Researcher: The target is bovine interleukin-3: APQAKGLPVVTSRTPYSMLMKEIMDDLKKITPSPEGSLNSDEKNFLTKESLLQANLKVFMTFATDTFGSDSKIMKNLKEFQPVLPTATPTEDPIFIENKNLGDFRMKLEEYLVIIRNYLKSKNIWFS

The starting antibody Fv is: VH: QLQLQESGPGLVKPSETLTLTCTVSGGSITNYYYAWVWIRQPPGKGLEWIGHINSFGIVRYNPSLKSRVTVSVDTSKNQFSLKLNSVAATDTALYYCARGERGRNGYIIVIWGQGTLVTVSS VL: QSALTQPASVSGSPGQSITISCTGTSSDVRLIDYVSWYQQHPGKAPELMIYKVSSRPSGVSDRFSGSKSGNTASLTISGLQAEDEADYYCSSSVGRSRNVFGGGTKLTVL

In silico complex, binder last:
């Protein structure tokens, strides 16, 4: 298999902690949203395991449209794609207001915490 | 520029299945902000949303039609389709395909096809 | 019984302003916050005129404007012209998932 069974030791790749730090550093360059917090529905959508892959695709689409498909933030986000669940979602993923960088930053920061916790719970987080 | 073109039969007999296809040109069907929509309009009457499928494969249907309708996507052909089972005279309508764009509370229908008239008659 | 109610018809004279209403009839109070408006000439597909209550797509005349008050969204057409004679539909999404249309309003320019 392309990922060995019981593969807790994946060497020679950029650690997930470094990818996440680089994305967070890029997000800090964006002015925070003045309205500053997610409502309970938004938090619920970000935490659903069945939506993790679909939510990532939403963030990647926003990043492509805003920063370009070759941007550092897009390349770093894409590295999480193979390790997230592939199940077809049963509801629409997170909404990000078009061209709203503050909304994007706020939701992506929360999402990154969630995928870190998910990867740790599956014993595949690599630092 | 994006264009949508409906195709399918103009005449269908009662109790049979209506199948329509919408061909998308000038853009990819796989963009994650879009949904692919079917709407109909009986002669002289208003618009009725039939259903849609988004780029994640999630379908939604008008509750009044849900038991008879299927919407699907063929990404290899850049097409999406409507199947309506057990048609009756009341299904006679102009059928539109359309592209919806994601908003905060669902999809906004932005780009419409030309429409294709389907008559249900014996 | 649509979740959105429109008058069946309205009329006005060239140069006047007219308003078409769209009233939510469901307990979903957010329905009116996301209304879109469509213009449909005879034999033609509908065309998006207003979205998100008051936003106008590129290429749509600024004679068309949208607003809301209470549970009612409104489309206003100023400087009424003969070409504005058409059917107008409001639309929104119920529960973030399914679309509904109002019953439509026939605008006659006298």
């Amino acid at each position: 298999a392309p990922q060995a069974k019981g593969l807790p030791v994946v060497t020679s790749r950029t650690p997930y902690s470094m990818l996440m730090k680089e994305i967070m550093d890029d997000l800090k360059k964006i002015t925070p949203s003045p309205e500053g917090s997610l409502n309970s529905d938004e938090k619920n959508f970000l935490t659903k395991e069945s939506l993790l892959q679909a939510n990532l695709k939403v963030f990647m689409t926003f990043a492509t449209d805003t920063f370009g498909s070759d941007s550092k933030i897009m390349k770093n986000l894409k590295e999480f794609q193979p390790v997230l669940p592939t199940a077809t979602p049963t509801e629409d993923p997170i909404f990000i207001e078009n061209k709203n960088l503050g909304d994007f930053r706020m939701k992506l920061e929360e999402y990154l915490v969630i995928i870190r916790n998910y990867l740790k719970s599956k014993n595949i987080w690599f630092s | 520029q994006l264009q949508l073109q409906e195709s399918g039969p103009g005449l269908v007999k009662p109790s049979e299945t209506l199948t329509l296809t919408c061909t998308v040109s000038g853009g990819s069907i796989t963009n994650y902000y879009y949904a692919w929509v079917w709407i109909r309009q009986p002669p002289g009457k208003g618009l009725e949303w039939i259903g849609h499928i988004n780029s994640f494969g999630i379908v939604r249907y008008n509750p009044s039609l849900k038991s008879r309708v299927t919407v699907s996507v063929d990404t290899s052909k850049n097409q999406f389709s409507l199947k309506l089972n057990s048609v009756a005279a009341t299904d006679t309508a102009l059928y539109y395909c359309a592209r919806g764009e994601r908003g905060r509370n669902g999809y906004i229908i932005v780009i419409w096809g030309q429409g294709t008239l389907v008559t249900v008659s014996s | 019984q649509s979740a959105l109610t429109q008058p069946a018809s309205v009329s006005g004279s060239p140069g006047q302003s007219i308003t078409i209403s769209c009233t939510g009839t469901s307990s979903d109070v957010r329905l009116i916050d996301y209304v879109s408006w469509y213009q449909q000439h005879p034999g033609k597909a509908p065309e998006l005129m207003i979205y998100k209550v008051s936003s106008r797509p590129s290429g749509v005349s600024d004679r068309f404007s949208g607003s809301k008050s209470g549970n009612t969204a409104s489309l206003t057409i100023s400087g009424l012209q003969a070409e504005d004679e058409a059917d107008y539909y409001c639309s929104s999404s119920v529960g973030r998932s399914r679309n509904v249309f109002g019953g439509g309003t026939k605008l006659t320019v006298l």

Modeller: The complexes are computer models, and every binding outcome is a prediction drawn from them, not a measurement.

Researcher: Numbering each chain sequentially, the first step is heavy-chain Y33R and R60Y. Y33 rests against target V58 and T61, and R60 hydrogen-bonds to the backbone of target T90. What happens?

Modeller: Predicted affinity increases slightly, making this the template, the design that later changes build on. R33 forms a salt bridge with target D65, and Y60 hydrogen-bonds to target D92. Both give an acidic residue a partner, so either may help.

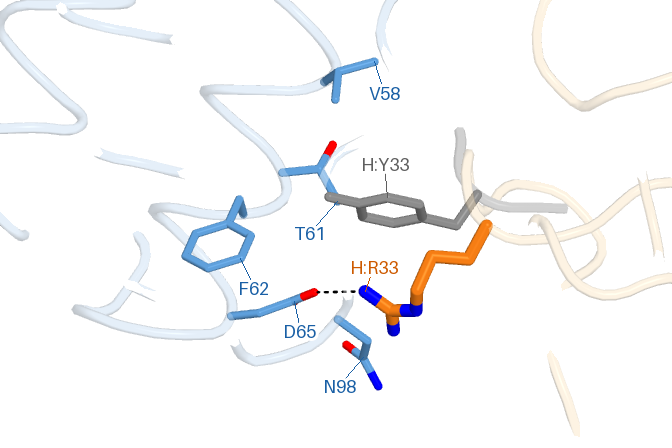
Heavy-chain Y33R is shown with the old side chain gray, the new one orange, and target V58, T61, F62, D65 and N98 blue. Only one of the repeated predictions is pictured each time, with dashes for its possible hydrogen bonds; the discussion ignores those that don't recur across predictions.

Researcher: What about heavy-chain R102V, G103I and Y107R with light-chain R96L? R102 contacts target D92, P93 and F95, G103 grazes F95, and Y107 hydrogen-bonds to D92. R96 meets target F45 and E91.

Modeller: Predicted affinity decreases sharply, so the template stays. The binder cannot be placed reliably, leaving its new contacts unknown. Valine and leucine cannot make the arginines' polar bonds, which is one possible cause.

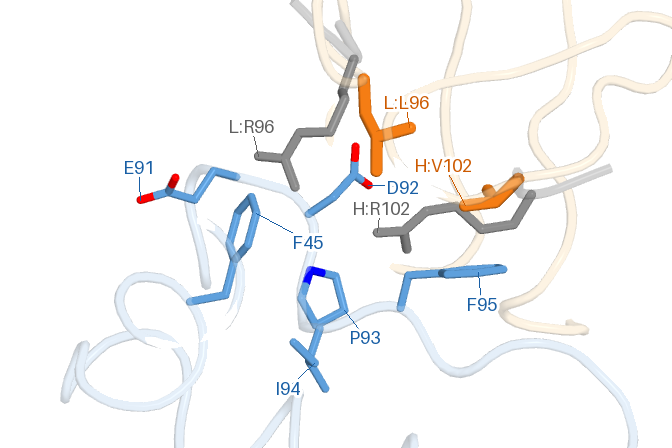
Heavy-chain R102V and light-chain R96L appear with target F45 and E91 through F95.

Researcher: Next come heavy-chain Y32I, I58V and R104K. Y32 touches target V58 and T61, and I58 lies along target P89, T90 and E91. R104 touches target F95 and pairs with E42, close to target K107.

Modeller: This time predicted affinity increases, and all three changes carry forward. The smaller I32 and V58 keep their predecessors' partners. K104 retains target F95 but loses both the salt bridge and the proximity to K107. Less repulsion or a better nonpolar fit could explain the gain.

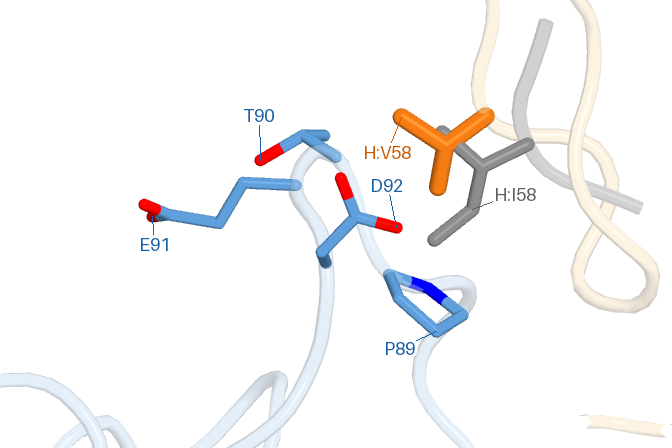
Heavy-chain I58V is drawn beside target P89, T90, E91 and D92.

Researcher: And heavy-chain K104Y with Y107E? K104 leans on target F95, while Y107 touches and hydrogen-bonds to target D92.

Modeller: The pair decreases predicted affinity and is dropped. Y104 keeps F95 and hydrogen-bonds to target N39, but E107 puts negative charge beside D92, which also loses its hydrogen bonds to heavy-chain Y60. Repulsion between the carboxylates is a plausible cause.

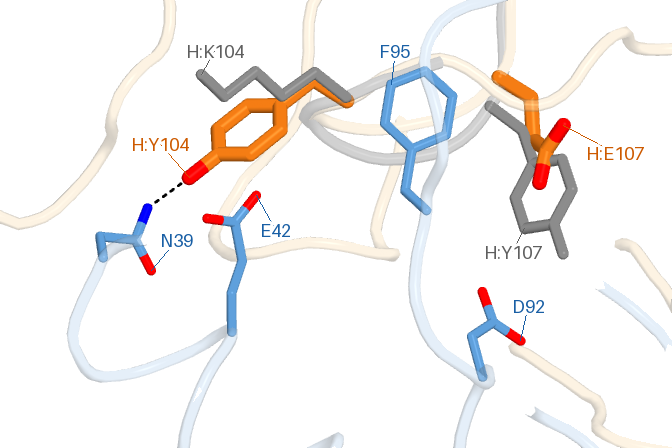
Heavy-chain K104Y and Y107E are shown with target N39, E42, D92 and F95.

Researcher: What do heavy-chain S55G and N105L do alongside light-chain S55T? None of the old residues touches the target consistently.

Modeller: Predicted affinity is about the same, and the template stands. The replacements make no lasting contact either. Shifts elsewhere, including a salt bridge from heavy-chain R102 to target D92, bring no evident net benefit.

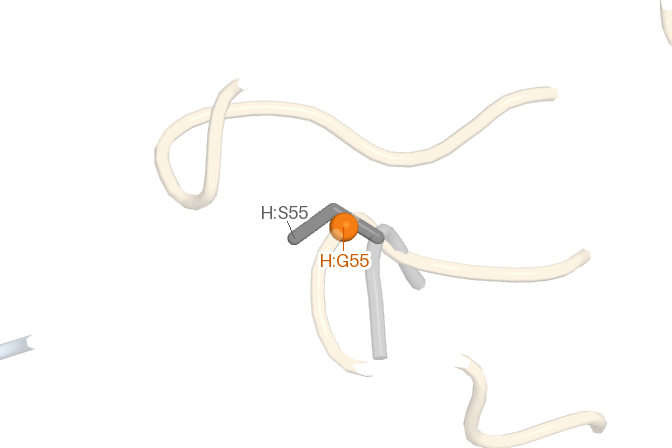
Heavy-chain S55G is shown, with no target residue close enough to draw.

Researcher: Take heavy-chain I29V, N31D and G103Y with light-chain G95N. Only G103 reaches the target, brushing F95.

Modeller: There is little difference in predicted affinity, so none is kept. Y103 still only brushes F95, and the others have no stable partner. The added ring apparently finds little surface to cover.

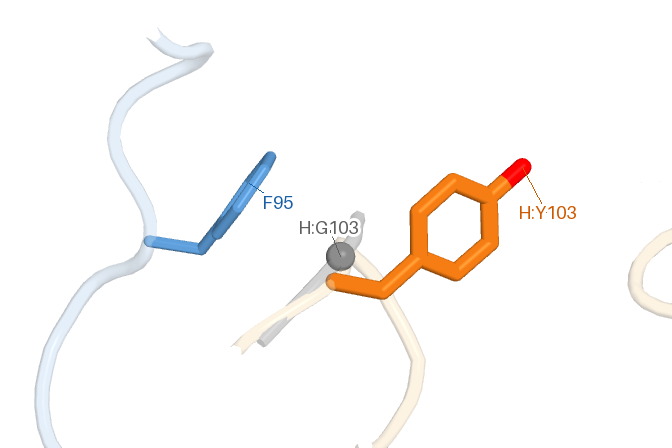
Heavy-chain G103Y appears beside target F95.

Researcher: How about heavy-chain N105L with light-chain S93T, both at positions without regular target contact?

Modeller: Predicted affinity holds roughly level, and the template remains. Neither new residue engages the target. Heavy-chain Y60 loses its hold on target D92, suggesting that this contact is not essential.

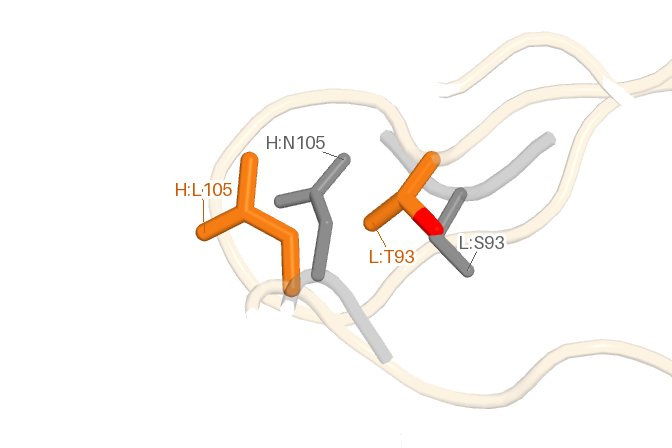
Heavy-chain N105L and light-chain S93T are shown, with no target residue in drawing range.

Researcher: Suppose heavy-chain S55G and V59I join light-chain S93T and G95N. The old residues all lack persistent target contacts.

Modeller: Predicted affinity increases, giving a new template. The replacements also lack such contacts. Elsewhere, heavy-chain F56 gains target V58, and heavy-chain R102 settles against target P93 and hydrogen-bonds to the I94 backbone, while it and heavy-chain Y107 lose contacts with D92. An indirect effect on loop shape seems possible. Only V59I is previously untried, but the combination may be what matters.

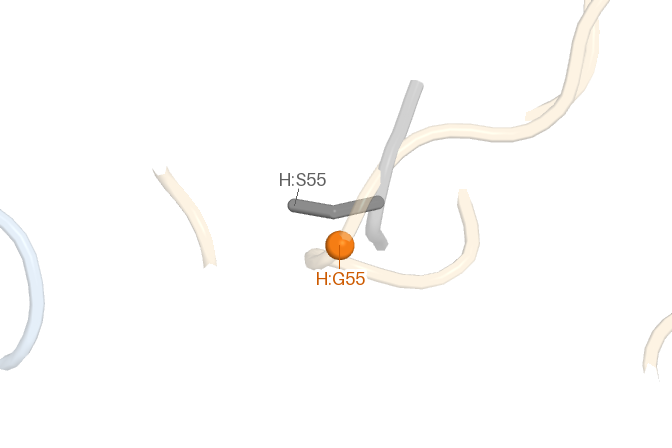
Heavy-chain S55G is pictured, with the target too distant to draw.

Researcher: Now consider heavy-chain N105L with light-chain R30G, S55T and V94Y. None of these positions has a steady target partner.

Modeller: They leave predicted affinity essentially unchanged and are set aside. The new residues find no partners, although heavy-chain K104 gains a salt bridge to target E97. An extra ion pair need not help, since charges must shed water to meet.

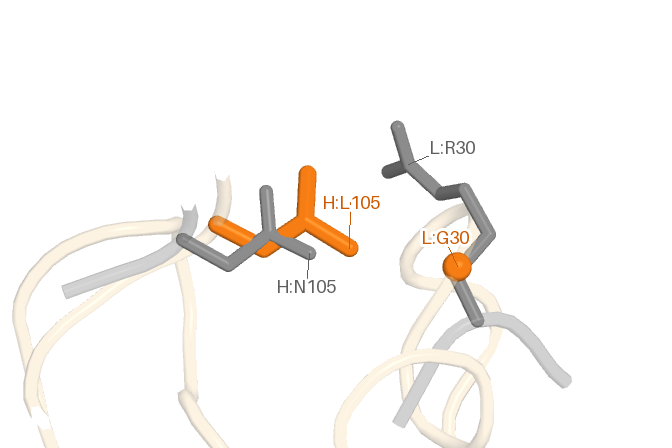
Heavy-chain N105L and light-chain R30G appear without nearby target residues.

Researcher: What follows from heavy-chain I59T and light-chain T93G? Neither old residue holds onto the target.

Modeller: Predicted affinity decreases, so both are discarded. The replacements make no steady contact, but heavy-chain I32 and F56 both lose target V58. Altered support for the loops may loosen that nonpolar patch.

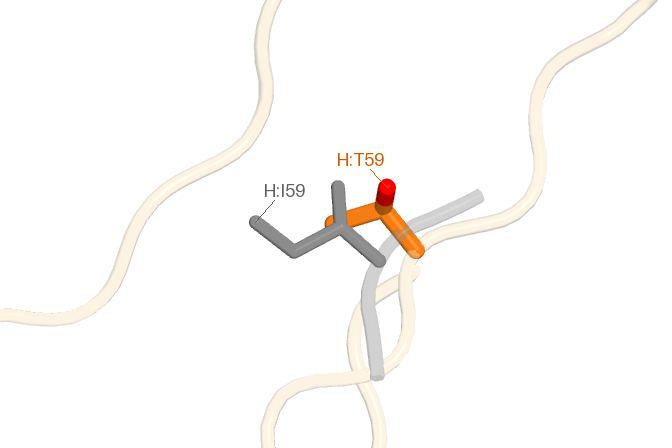
Heavy-chain I59T is shown, with no target residue near enough to include.

Researcher: What if heavy-chain I59T comes with heavy-chain G100A and G103Y instead? Of the old residues, only G103 skims the target, at F95.

Modeller: Predicted affinity barely moves, and the template is retained. Y103 skims F95, while T59 and A100 have no regular partners. Threonine is tolerated here, which hints that light-chain T93G contributes to the previous decrease, though the accompanying changes could be compensating.

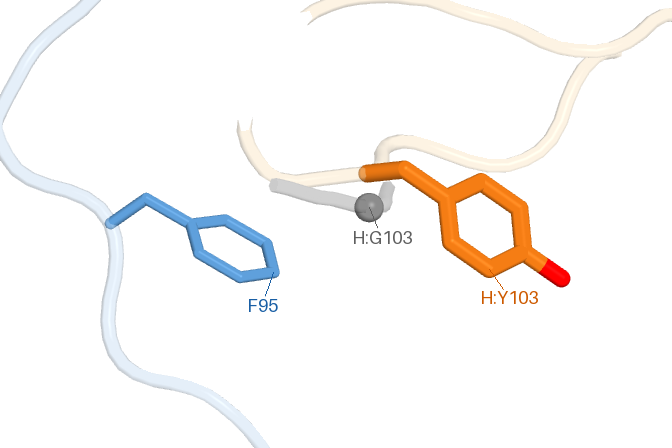
Heavy-chain G103Y is drawn with target F95.

Researcher: Consider heavy-chain F56Y, G103W, K104V and Y107H. F56 sits against target A54, V58 and P93. G103 grazes target F95, K104 rests on it, and Y107 just reaches target D92.

Modeller: A large decrease in predicted affinity rules this step out. Y56 loses A54, W103 contacts target F95 and E97, V104 keeps F95, and H107 has no stable partner. Heavy-chain R102 also loses its bond to the target I94 backbone. The hydroxyl of Y56 may suit the nonpolar patch poorly, or tryptophan may displace its loop, but the effects cannot be separated.

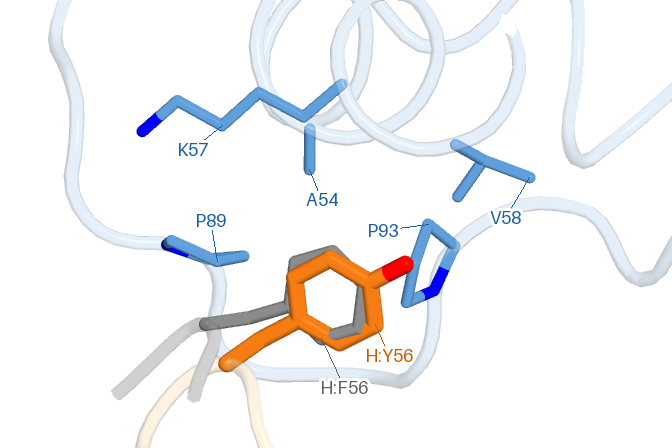
Heavy-chain F56Y is shown among target A54, K57, V58, P89 and P93.

Researcher: How does heavy-chain G100A fare with light-chain S55T, V94Y and N99I? The old residues make no sustained target contact.

Modeller: Predicted affinity increases a little, and this becomes the template. The replacements do not engage the target directly. Target D92 gains a salt bridge from heavy-chain R102, which loses F95, and a hydrogen bond from heavy-chain Y107. The same gains accompany an earlier neutral step, so the contacts do not readily explain this result.

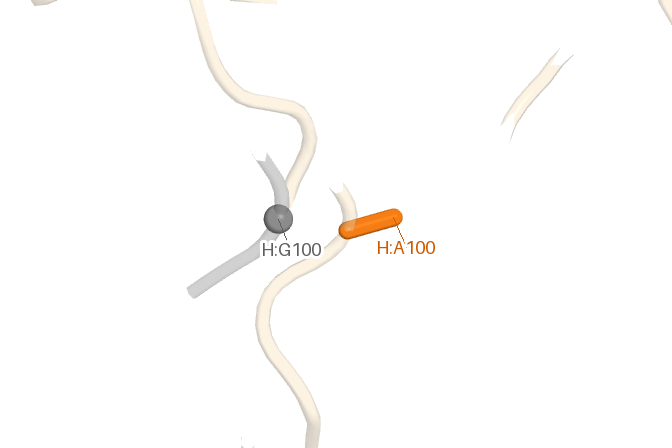
Heavy-chain G100A appears with no target residue within drawing distance.

Researcher: And heavy-chain I32D, R33Y, V58I and K104R? I32 touches target V58 and T61, and R33 pairs with target D65. Heavy-chain V58 lines target P89 through E91, and K104 meets target F95.

Modeller: Together they decrease predicted affinity, so the template stays. D32 pairs with target K57 and hydrogen-bonds to T61, and R104 regains target E42. However, Y33 touches target N98 instead of D65, and I58 keeps only P89. The new polar contacts probably fail to repay the lost packing and D65 salt bridge.

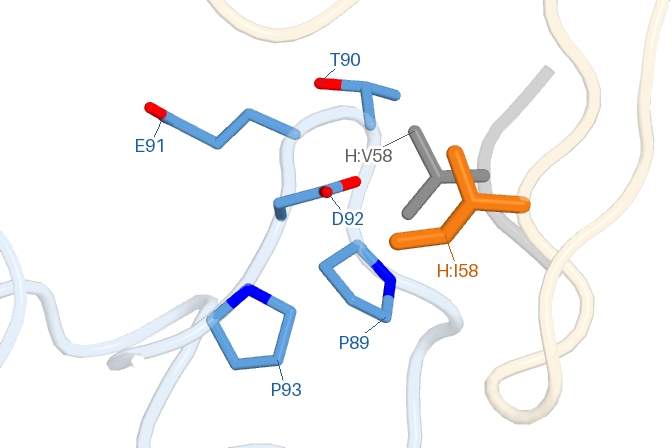
Heavy-chain V58I is drawn beside target P89 through P93.

Researcher: Which design is best overall?

Modeller: The last template, with a confidently modelled interface and predicted affinity far above the start: VH: QLQLQESGPGLVKPSETLTLTCTVSGGSITNIRYAWVWIRQPPGKGLEWIGHINGFGVIYYNPSLKSRVTVSVDTSKNQFSLKLNSVAATDTALYYCARAERGKNGYIIVIWGQGTLVTVSS VL: QSALTQPASVSGSPGQSITISCTGTSSDVRLIDYVSWYQQHPGKAPELMIYKVSTRPSGVSDRFSGSKSGNTASLTISGLQAEDEADYYCSSTYNRSRIVFGGGTKLTVL

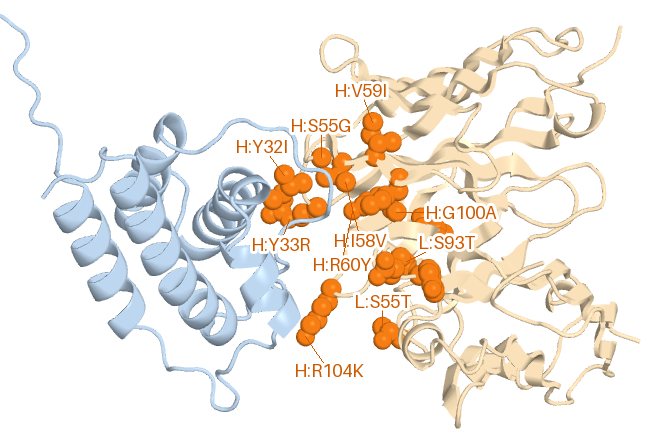
The final complex shows the target pale blue, the binder pale orange, and side chains differing from the start as orange spheres.

Researcher: What does this target want from a binder?

Modeller: The predictions favor nonpolar heavy-chain I32 and F56 against the target's helical patch of A54, V58 and T61, with positive heavy-chain R33 opposite target D65. Along the target loop from P89 to F95, they favor a compact nonpolar heavy-chain V58, hydrogen-bonding heavy-chain N54, Y60 and Y107 around D92, and heavy-chain R102 reaching both that carboxylate and the loop backbone. The long side chains of heavy-chain K104 and light-chain R96 cover target F95 and F45, respectively.

They disfavor combinations that put an acid beside target D92, replace the loop-binding arginines with nonpolar residues, or add a hydroxyl at heavy-chain 56 alongside tryptophan at 103. Positions outside the interface also appear to matter. Because every step combines changes, these preferences remain inferences for any single residue.